The target is the replication/maintenance protein RepL from Staphylococcus.

Target sequence: MISIKDYNDLNTELRDTYDIEKREVFFWGAFMLESLELLSKLKLTSVELRTLLFLCSKIGTDDNIIYIKQTTISKELNLDKSNLSKAIKNLKQLGLIVKVTNGYMINPNLIYKGKKEMKKIREMHQFFEEKMDYDPDKTLEFGFYQKIR

Starting minibinder sequence: PSFDEFGLSDERERALYEMIDIALDKSLSNEEKVRRVKKLLDDNPKIFKSISLPVFIYVLAYILQNGVDTDVIYSIIALILDLMRS

Here is the predicted structure of the unmutated complex.
Amino acid sequence: MISIKDYNDLNTELRDTYDIEKREVFFWGAFMLESLELLSKLKLTSVELRTLLFLCSKIGTDDNIIYIKQTTISKELNLDKSNLSKAIKNLKQLGLIVKVTNGYMINPNLIYKGKKEMKKIREMHQFFEEKMDYDPDKTLEFGFYQKIR
Amino acid sequence: PSFDEFGLSDERERALYEMIDIALDKSLSNEEKVRRVKKLLDDNPKIFKSISLPVFIYVLAYILQNGVDTDVIYSIIALILDLMRS
């Protein structure tokens, strides 16, 4: 969760040149790059990485949701169902995805597809956080998106 | 793979197809794949900087599904990061 105070404190150099909506859009772009860096360091298993990237490639505009069943993912990726189930569990524990009705939602700090509308983006983060099964020992903390619980 | 849903220019599509061709070339070692992708990015920085993250994720997913070693994937991610930060 990002407050206006926290945003302003972190991005003092940017406050003077942009309105708050433009600063937040610029700020979100930086999050996506740091999220890609995080992925490069995680060294996910092949099954985990294939599953995550497949889901990311299919996200819906403005909601980051993929309406798909595990059985369909297993079939599309030619993956063993047990290995896929374990991979999805780990991706959820890391905070990269959450289970939603009829599908999965990708953490908007990792990737976002849609219009750069500050209110919609904040609502998406709040919705994701509400669904996340946070575990302080396993759940990742994204860079500028710190302490979202 | 089709890029129709992304509405890319021919220039961007050709660049991405070349990246895919390098990554899927079974005659190349993992190290040589990475070296050639680096050269491709270095030779075409403005084109690749104009490509959004979702398009890169789509390309990486395609490459990985076709059996490319995850070490190559992580190396390409690092190269993309270096480019975007330059």
């Amino acid at each position: 969760m990002i407050s206006i105070k926290d945003y302003n404190d972190l991005n003092t150099e940017l406050r003077d040149t942009y309105d708050i909506e433009k600063r937040e859009v610029f700020f979100w772009g930086a999050f996506m790059l740091e999220s890609l860096e995080l992925l490069s360091k995680l060294k996910l298993t092949s099954v985990e990485l294939r599953t995550l990237l497949f889901l990311c490639s299919k996200i819906g505009t403005d909601d980051n949701i993929i309406y798909i069943k595990q059985t369909t993912i297993s079939k599309e990726l030619n993956l063993d169902k047990s290995n896929l189930s374990k991979a999805i569990k780990n991706l959820k524990q890391l905070g990269l995805i959450v289970k939603v009705t009829n599908g999965y939602m990708i953490n908007p700090n990792l990737i976002y597809k849609g219009k750069k509308e500050m209110k919609k983006i904040r609502e998406m983060h709040q919705f994701f956080e509400e669904k996340m099964d946070y575990d302080p020992d396993k759940t990742l903390e994204f860079g500028f998106y710190q302490k979202i619980r | 793979p089709s890029f129709d849903e992304f509405g890319l220019s021919d220039e961007r599509e050709r660049a991405l197809y070349e990246m895919i061709d390098i990554a899927l070339d079974k005659s190349l070692s993992n190290e040589e794949k990475v070296r050639r992708v680096k050269k491709l990015l270095d030779d075409n920085p403005k084109i690749f900087k104009s490509i959004s993250l979702p398009v890169f994720i789509y390309v990486l997913a395609y490459i990985l599904q076709n059996g490319v070693d995850t070490d190559v994937i992580y190396s390409i991610i690092a190269l993309i990061l270096d480019l975007m930060r330059s």

All structures and binding outcomes here are computer predictions, not measurements.

The first candidate is E5->N + Y74->H + L81->K. Binder E5, in a loop, has no stable contact. On helix 5, Y74 lies against target L39, S40, K43 and L49 and hydrogen-bonds to the backbone of L44, while L81 touches target L36 and E37. The candidate ranks lower than the start, which is kept. The model cannot place it reliably, so its contacts are unknown. Histidine may be too short to reproduce the tyrosine's bond, and lysine brings charge beside a leucine.

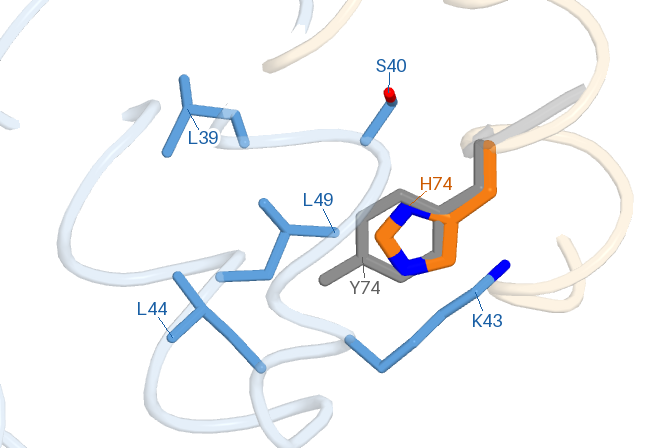
Y74->H, overlaid on the earlier pose near target L39, S40, L44 and L49, with the old side chain gray, the new one orange and target residues blue. Here and below, any dashes link polar atoms that lie close in one sampled model; some don't hold up in repeat predictions, and the text doesn't count them.

Next comes I57->V + A61->W + L64->V + L81->Y. On binder helix 4, I57 meets target L53, C56 and I111, A61 meets target L53, and L64 meets L49 and R50. Binder L81 rests on target L36 and E37. Binding is predicted to weaken, and the start stays. No dependable pose emerges. Tryptophan and tyrosine may crowd sites that held smaller residues.

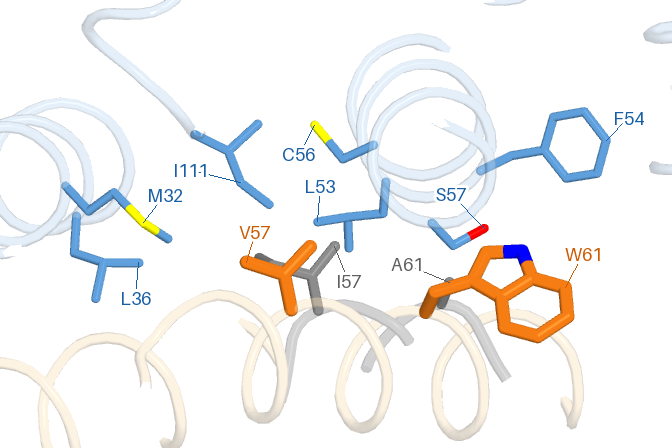
I57->V and A61->W near target L53, C56 and I111.

In F56->Y + A78->S + I80->L + M84->F, binder F56 and A78 begin without stable contacts, while I80 touches target L36 and M84 touches target L33. The modelled interaction gets much stronger, and this becomes the best design so far. Y56 now reaches target M32, F84 covers M32 and L36, L80 stays on L36, and S78 grazes S40. Binder I77 also gains target L39. Aromatic rings pack well against methionine and leucine, so better burial of this patch is a plausible cause, though no single mutation can be credited.

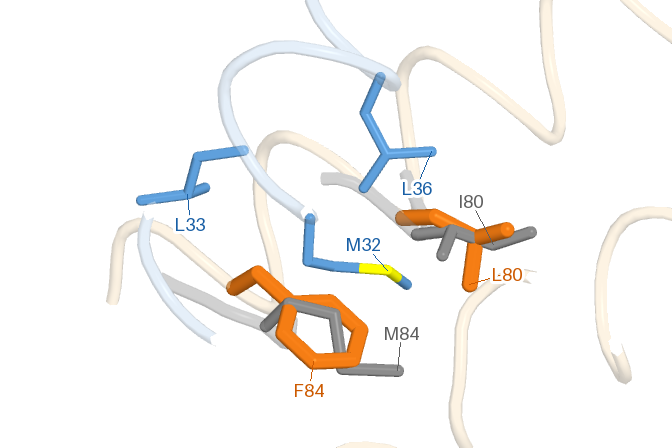
M84->F and I80->L beside target M32, L33 and L36.

On that new background, E5->H + I51->V + F84->K alters binder E5, now salt-bridged to target K113, the loop residue I51, which brushes target M32, and the ring covering M32 and L36. This candidate ranks far lower and is dropped. Its placement is uncertain, but a lysine charge probably suits the hydrophobic patch poorly, and histidine gives up the negative charge that paired with K113.

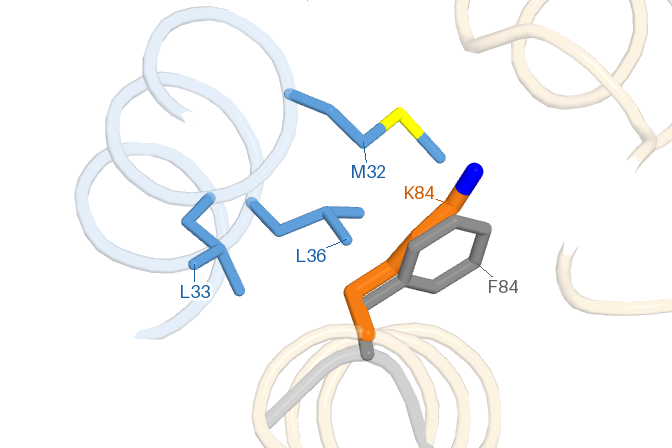
F84->K, overlaid on the earlier pose by target M32, L33 and L36.

The following candidate is E5->P + L53->M + I77->F + S78->M. Besides the E5 salt bridge, it changes binder L53, on target M32, I77, on target L39 and S40, and S78, at the edge of S40. The calculation strongly disfavors it, so it is set aside. No reliable complex is predicted. Two larger side chains at 77 and 78 could hold helix 5 away from the target.

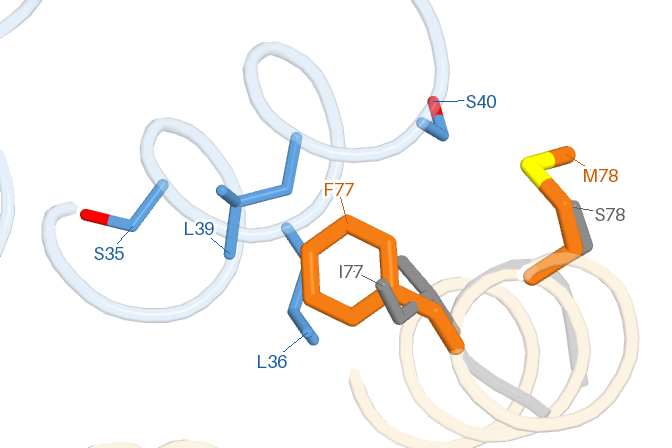
I77->F and S78->M, overlaid on the earlier pose by target L36, L39 and S40.

With Y58->H + L81->A, the binder residues replaced are Y58, which only skims target S57, and L81, which lies on target L36 and E37. The pair is predicted to improve binding, and both mutations are carried forward. H58 has no stable contact and A81 keeps only L36. Elsewhere, binder L53 gains target I111, I57 gains target S57, and R85 gains target L33. Trimming the side chains may let both helices settle more snugly, which would fit the lower ranks of the candidates with lysine or tyrosine at 81.

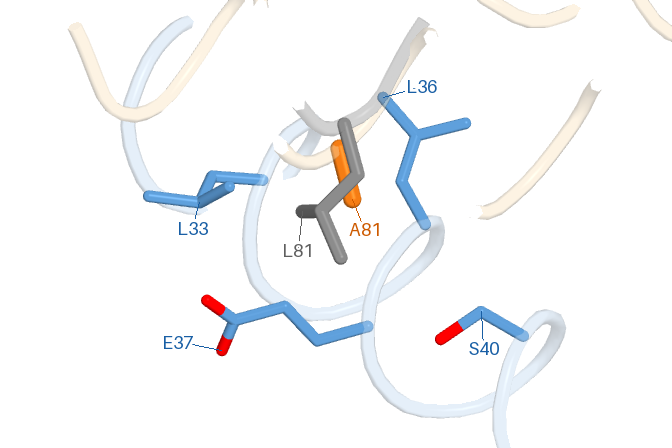
L81->A near target L33, L36, E37 and S40.

Then comes Q65->Y + L80->I + A81->F + R85->L. Binder Q65 hydrogen-bonds to the backbone of target E76, L80 and A81 touch target L36, and R85 rests on target L33 while forming a salt bridge with E37. The candidate is predicted to bind far more weakly and is discarded. The model finds no trustworthy arrangement. Leucine cannot form that salt bridge, and phenylalanine returns bulk to 81, so either could contribute.

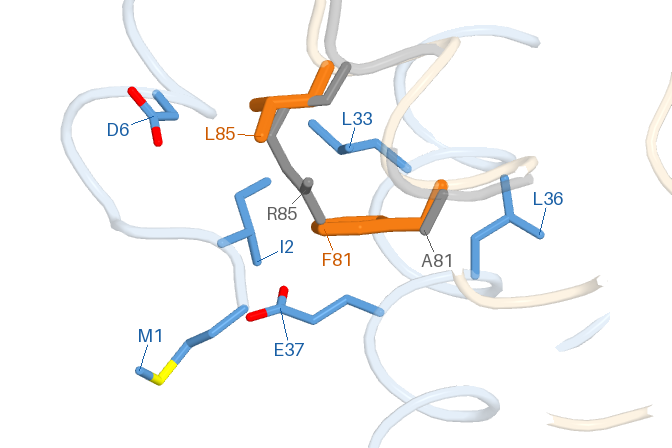
A81->F and R85->L near target L33, L36 and E37.

I57->L + Q65->D + Y74->F + F84->I involves binder I57, on target C56, S57 and I111, along with the Q65 hydrogen bond and the F84 ring. Binder Y74 now touches target S40, L42 and L49 and bonds to the backbone of both L42 and L44. The modelled interaction gets much weaker, leaving the best design so far unchanged. The pose is unresolved. Phenylalanine lacks the hydroxyl that tyrosine can offer a backbone, a likely cost among several here.

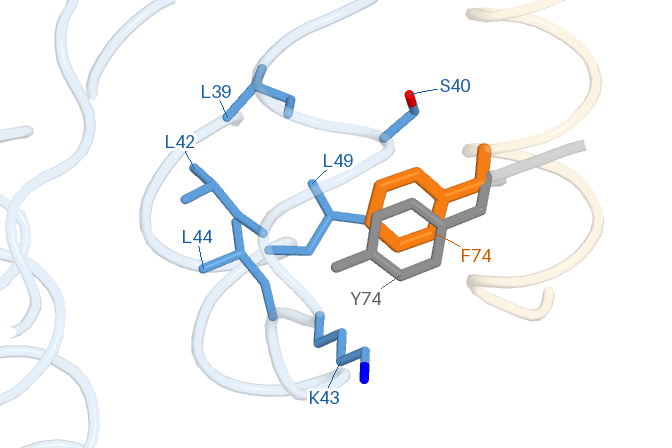
Y74->F beside target S40, L42, L44 and L49.

L53->V + I57->D changes two binder residues that share target I111, with L53 also reaching target M32 and L36, and I57 reaching C56 and S57. The pair ranks far lower and is not kept. There is no credible pose to inspect, but valine shortens the reach at 53, and burying an aspartate against nonpolar groups is usually costly.

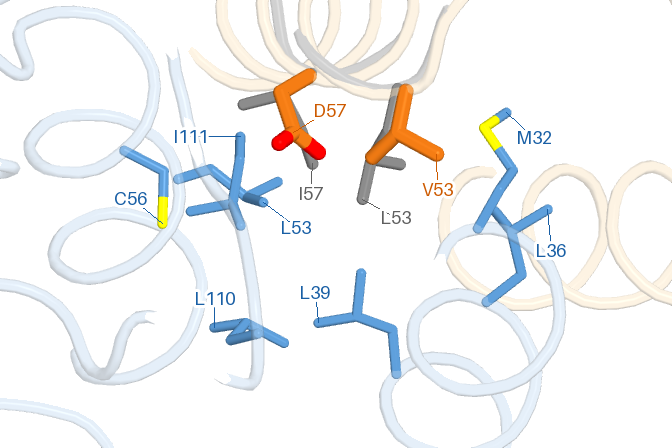
I57->D and L53->V, overlaid on the earlier pose by target M32, L36, C56 and I111.

In Y56->F + H58->Y + L64->H + T70->Q, the first two mutations restore starting residues. Binder Y56 touches target M32, H58 has no stable partner, L64 lies on target L49 and R50, and T70 on S46 and L49. The set is predicted to impair binding severely and is dropped. With no reliable placement, the reversions cannot be separated from possible crowding around target L49.

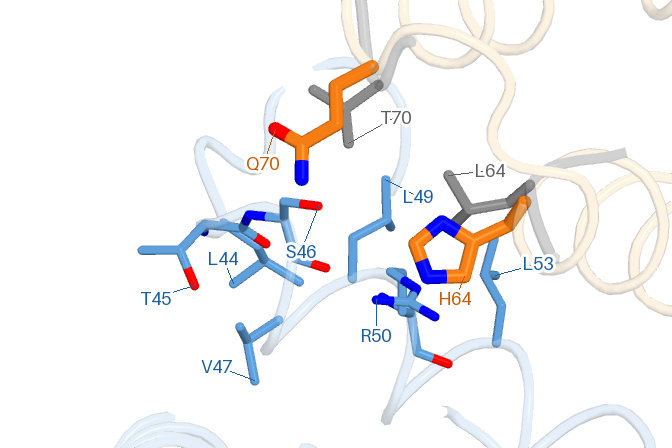
L64->H and T70->Q, overlaid on the earlier pose by target S46, L49 and R50.

I57->F + T70->Q + Y74->P replaces the binder's isoleucine on target C56, S57 and I111, its threonine on S46 and L49, and the tyrosine bonded to the backbone of L42 and L44. It is heavily disfavored by the calculation and goes no further. The model settles on no pose. Proline removes the ring and hydroxyl and tends to disrupt a helix, making it a natural suspect.

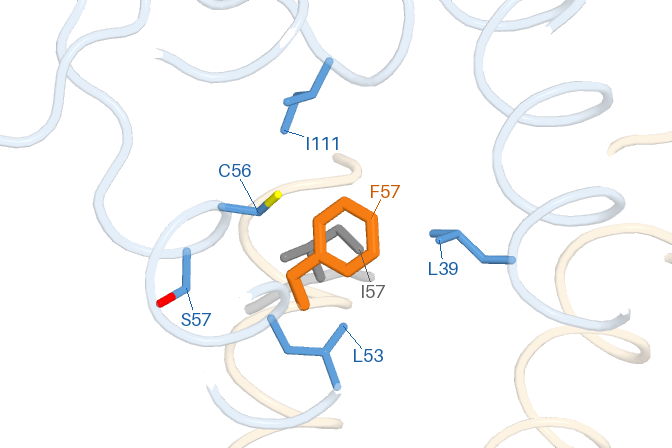
I57->F near target L53, C56, S57 and I111.

Next, E5->K + Y74->F + F84->L changes the binder's partner for target K113, its tyrosine at target L42 and L44, and its ring on M32 and L36. Predicted binding is much weaker, so none is retained. The contacts cannot be read reliably. Lysine could repel K113, while the other two mutations give up a hydroxyl and an aromatic surface.

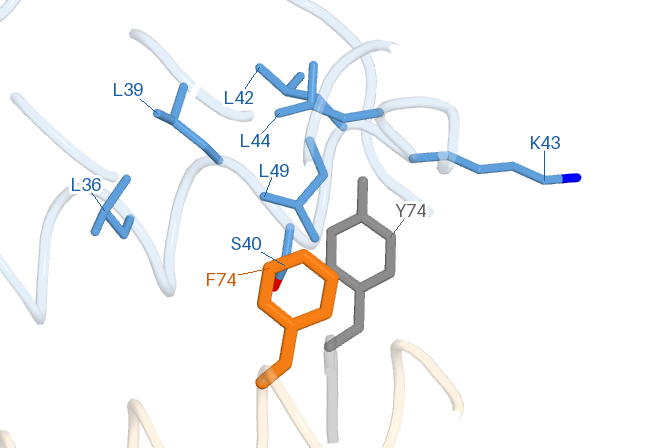
Y74->F among target L39, S40, L42, L44 and L49.

I57->E + Y74->G + L80->F again alters binder I57 by target C56 and I111 and Y74 by target L42 and L44, this time with L80, which touches target L36. The candidate ranks far lower and is set aside. No convincing complex results. Glutamate puts charge at a largely nonpolar site, and glycine probably leaves a gap while loosening the helix.

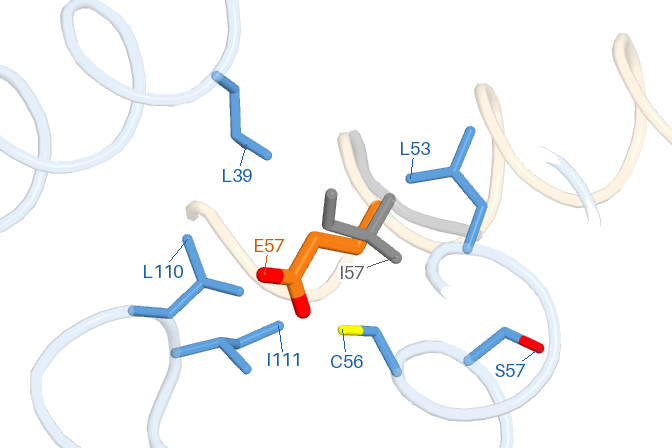
I57->E, overlaid on the earlier pose by target C56, S57 and I111.

I57->M + L64->H + Y74->F concerns the binder's contacts with target C56, S57 and I111, with L49 and R50, and with the backbone of L42 and L44, respectively. The modelled interaction weakens sharply, and the candidate is discarded. Again the pose is uncertain. All three candidates containing Y74->F have ranked far lower, which suggests that the hydroxyl matters, although each carries other mutations.

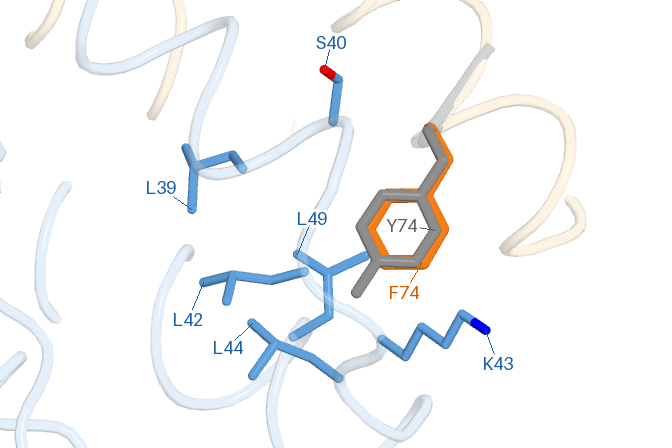
Y74->F next to target L42, K43, L44 and L49.

I51->R + L53->V + L80->F + F84->M changes four binder residues around target M32 and L36. I51 brushes M32, L80 touches L36, and L53 and F84 touch both, with L53 also on target I111. The calculation strongly disfavors the set, and it is not kept. The binder shifts, leaving R51 and V53 just grazing target G29, F80 without a stable partner, and M84 on target L33. Binder Y74 gains target L39, but the E5 salt bridge and the Y56 contact with M32 disappear. Uncovering the hydrophobic patch is the likely cost.

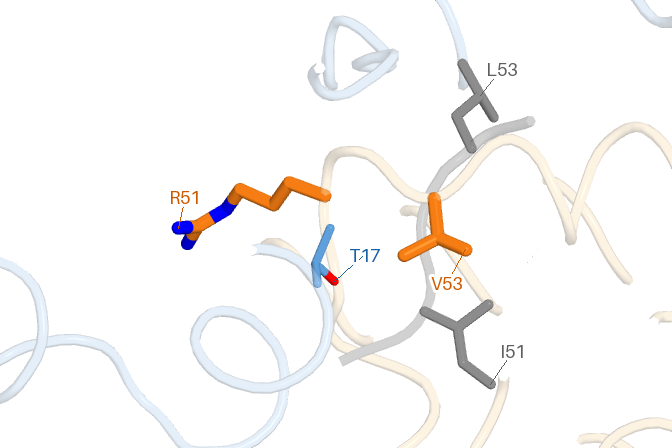
L53->V and I51->R, with the earlier binder overlaid on the new pose and target T17 drawn.

I51->R + L53->Q + I73->M + F84->K revisits three of those binder positions around target M32 and L36 and adds I73, which lies on target L49. This candidate is predicted to bind much more weakly and is dropped. Q53 has no stable contact, and R51, M73 and K84 touch the target only lightly. Binder T70 gains a hydrogen bond to target S46 and A81 reaches E37, but P54 loses target I111, Y56 loses M32, and Q65 loses its bond to E76. Polar replacements apparently cannot stand in for the nonpolar packing.

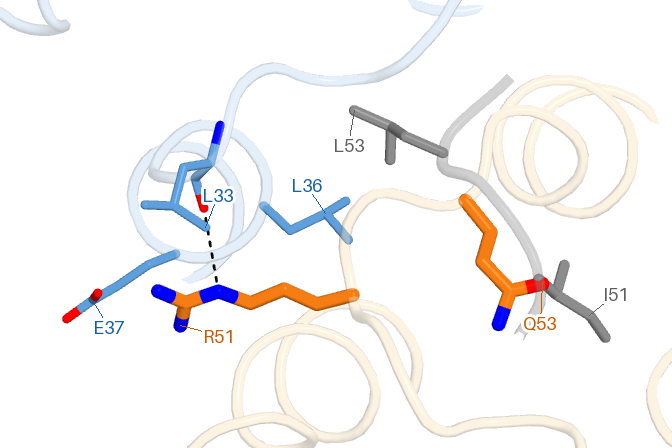
L53->Q and I51->R, with the earlier binder overlaid on the new pose near target L33, L36 and E37.

L80->F + F84->A + R85->I alters the end of binder helix 5, where L80 touches target L36, F84 covers M32 and L36, and R85 meets L33 and E37. It ranks far lower, so the best design so far stands. F80 keeps L36 and I85 keeps L33, but A84 has no stable contact and the salt bridge is gone. Farther off, binder Y74 loses target L42, and Q65 its bond to E76. A ring at 80 seems unable to make up for these losses.

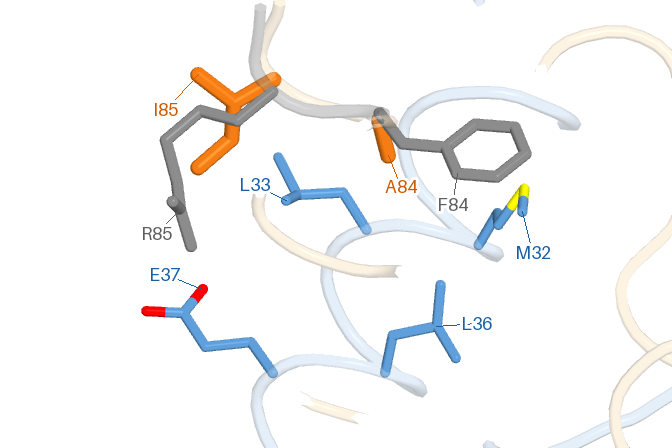
F84->A and R85->I beside target M32, L33, L36 and E37.

In P1->I + P54->H + L64->S, binder P1 is a loop residue with no stable contact, P54 touches target I111, and L64 lies on target L49 and R50. The candidate is predicted to bind more tightly and becomes the best design so far. I1 remains without a partner. H54 keeps I111, adds target K113 and hydrogen-bonds to the backbone of Y112, while S64 bonds to target R50 through its own backbone. Binder L60, Q65 and Y74 gain target L53, L77 and L39, respectively. The E5 salt bridge, the Q65 hydrogen bond and the T70 contact with target S46 are lost, so these appear dispensable. The new hydrogen bonds may explain the gain, though neither is tested alone.

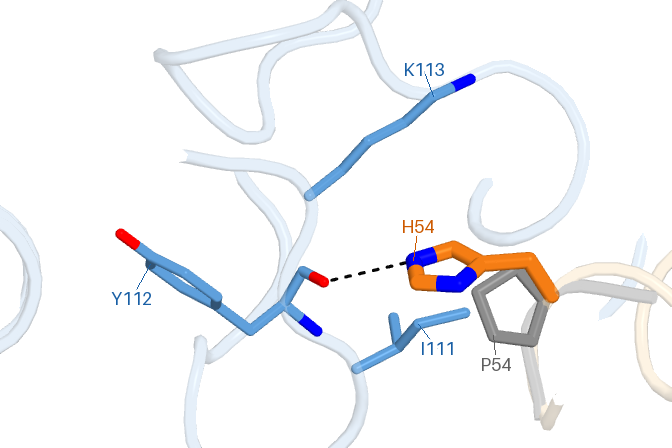
P54->H beside target I111, Y112 and K113.

H54->W + I77->Y replaces that binder histidine at target I111, Y112 and K113, together with the isoleucine on target L36, L39 and S40. The pair is predicted to impair binding greatly and is not kept. W54 touches the same three residues and target I59, but lacks the hydrogen bond. The pose shifts, with Y77 on target M32 and L36, while binder L53 and Y56 leave M32 for target W28. The larger rings probably push the binder out of its earlier fit.

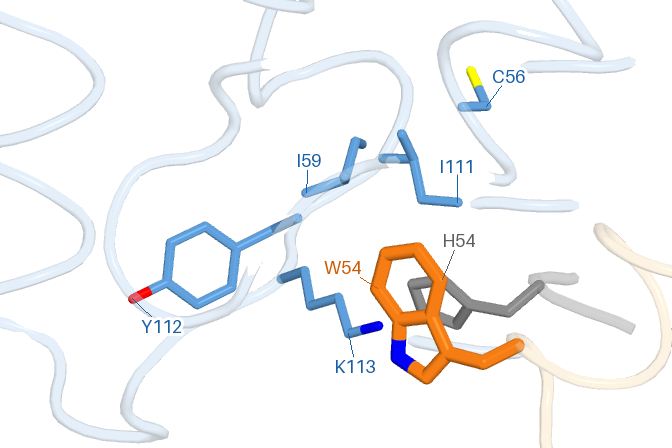
H54->W near target I59, I111, Y112 and K113.

The best design overall combines F56->Y + A78->S + I80->L + M84->F, then Y58->H + L81->A, then P1->I + P54->H + L64->S. It ranks far higher than the start, and the model is confident of its interface.

Final sequence: ISFDEFGLSDERERALYEMIDIALDKSLSNEEKVRRVKKLLDDNPKIFKSISLHVYIHVLAYISQNGVDTDVIYSIISLLADLFRS

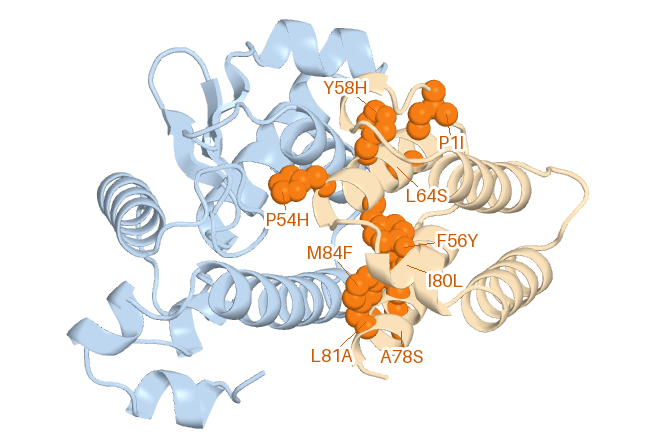
The final complex, with the target pale blue, the binder pale orange and side chains that differ from the start as orange spheres.

The predictions favor a hydrophobic face on binder helices 4 and 5, though every preference is inferred from mutations made in groups. Target M32 and L36 are best covered by leucines at binder positions 53 and 80 and aromatic rings at 56 and 84. Isoleucines suit binder 57, against target C56 and I111, 73, against L49, and 77, against L36 and L39. Small residues are favored at 61, 64 and 81.

Around that face, the favored polar contacts are binder Y74 to the backbone of target L42 and L44, H54 to the backbone of Y112, the S64 backbone to R50, and R85 to E37. The calculations argue against charge at binder 57 or 84, shorter or polar residues at 53, added bulk at 61, 77, 80 or 81, and giving up the tyrosine at 74.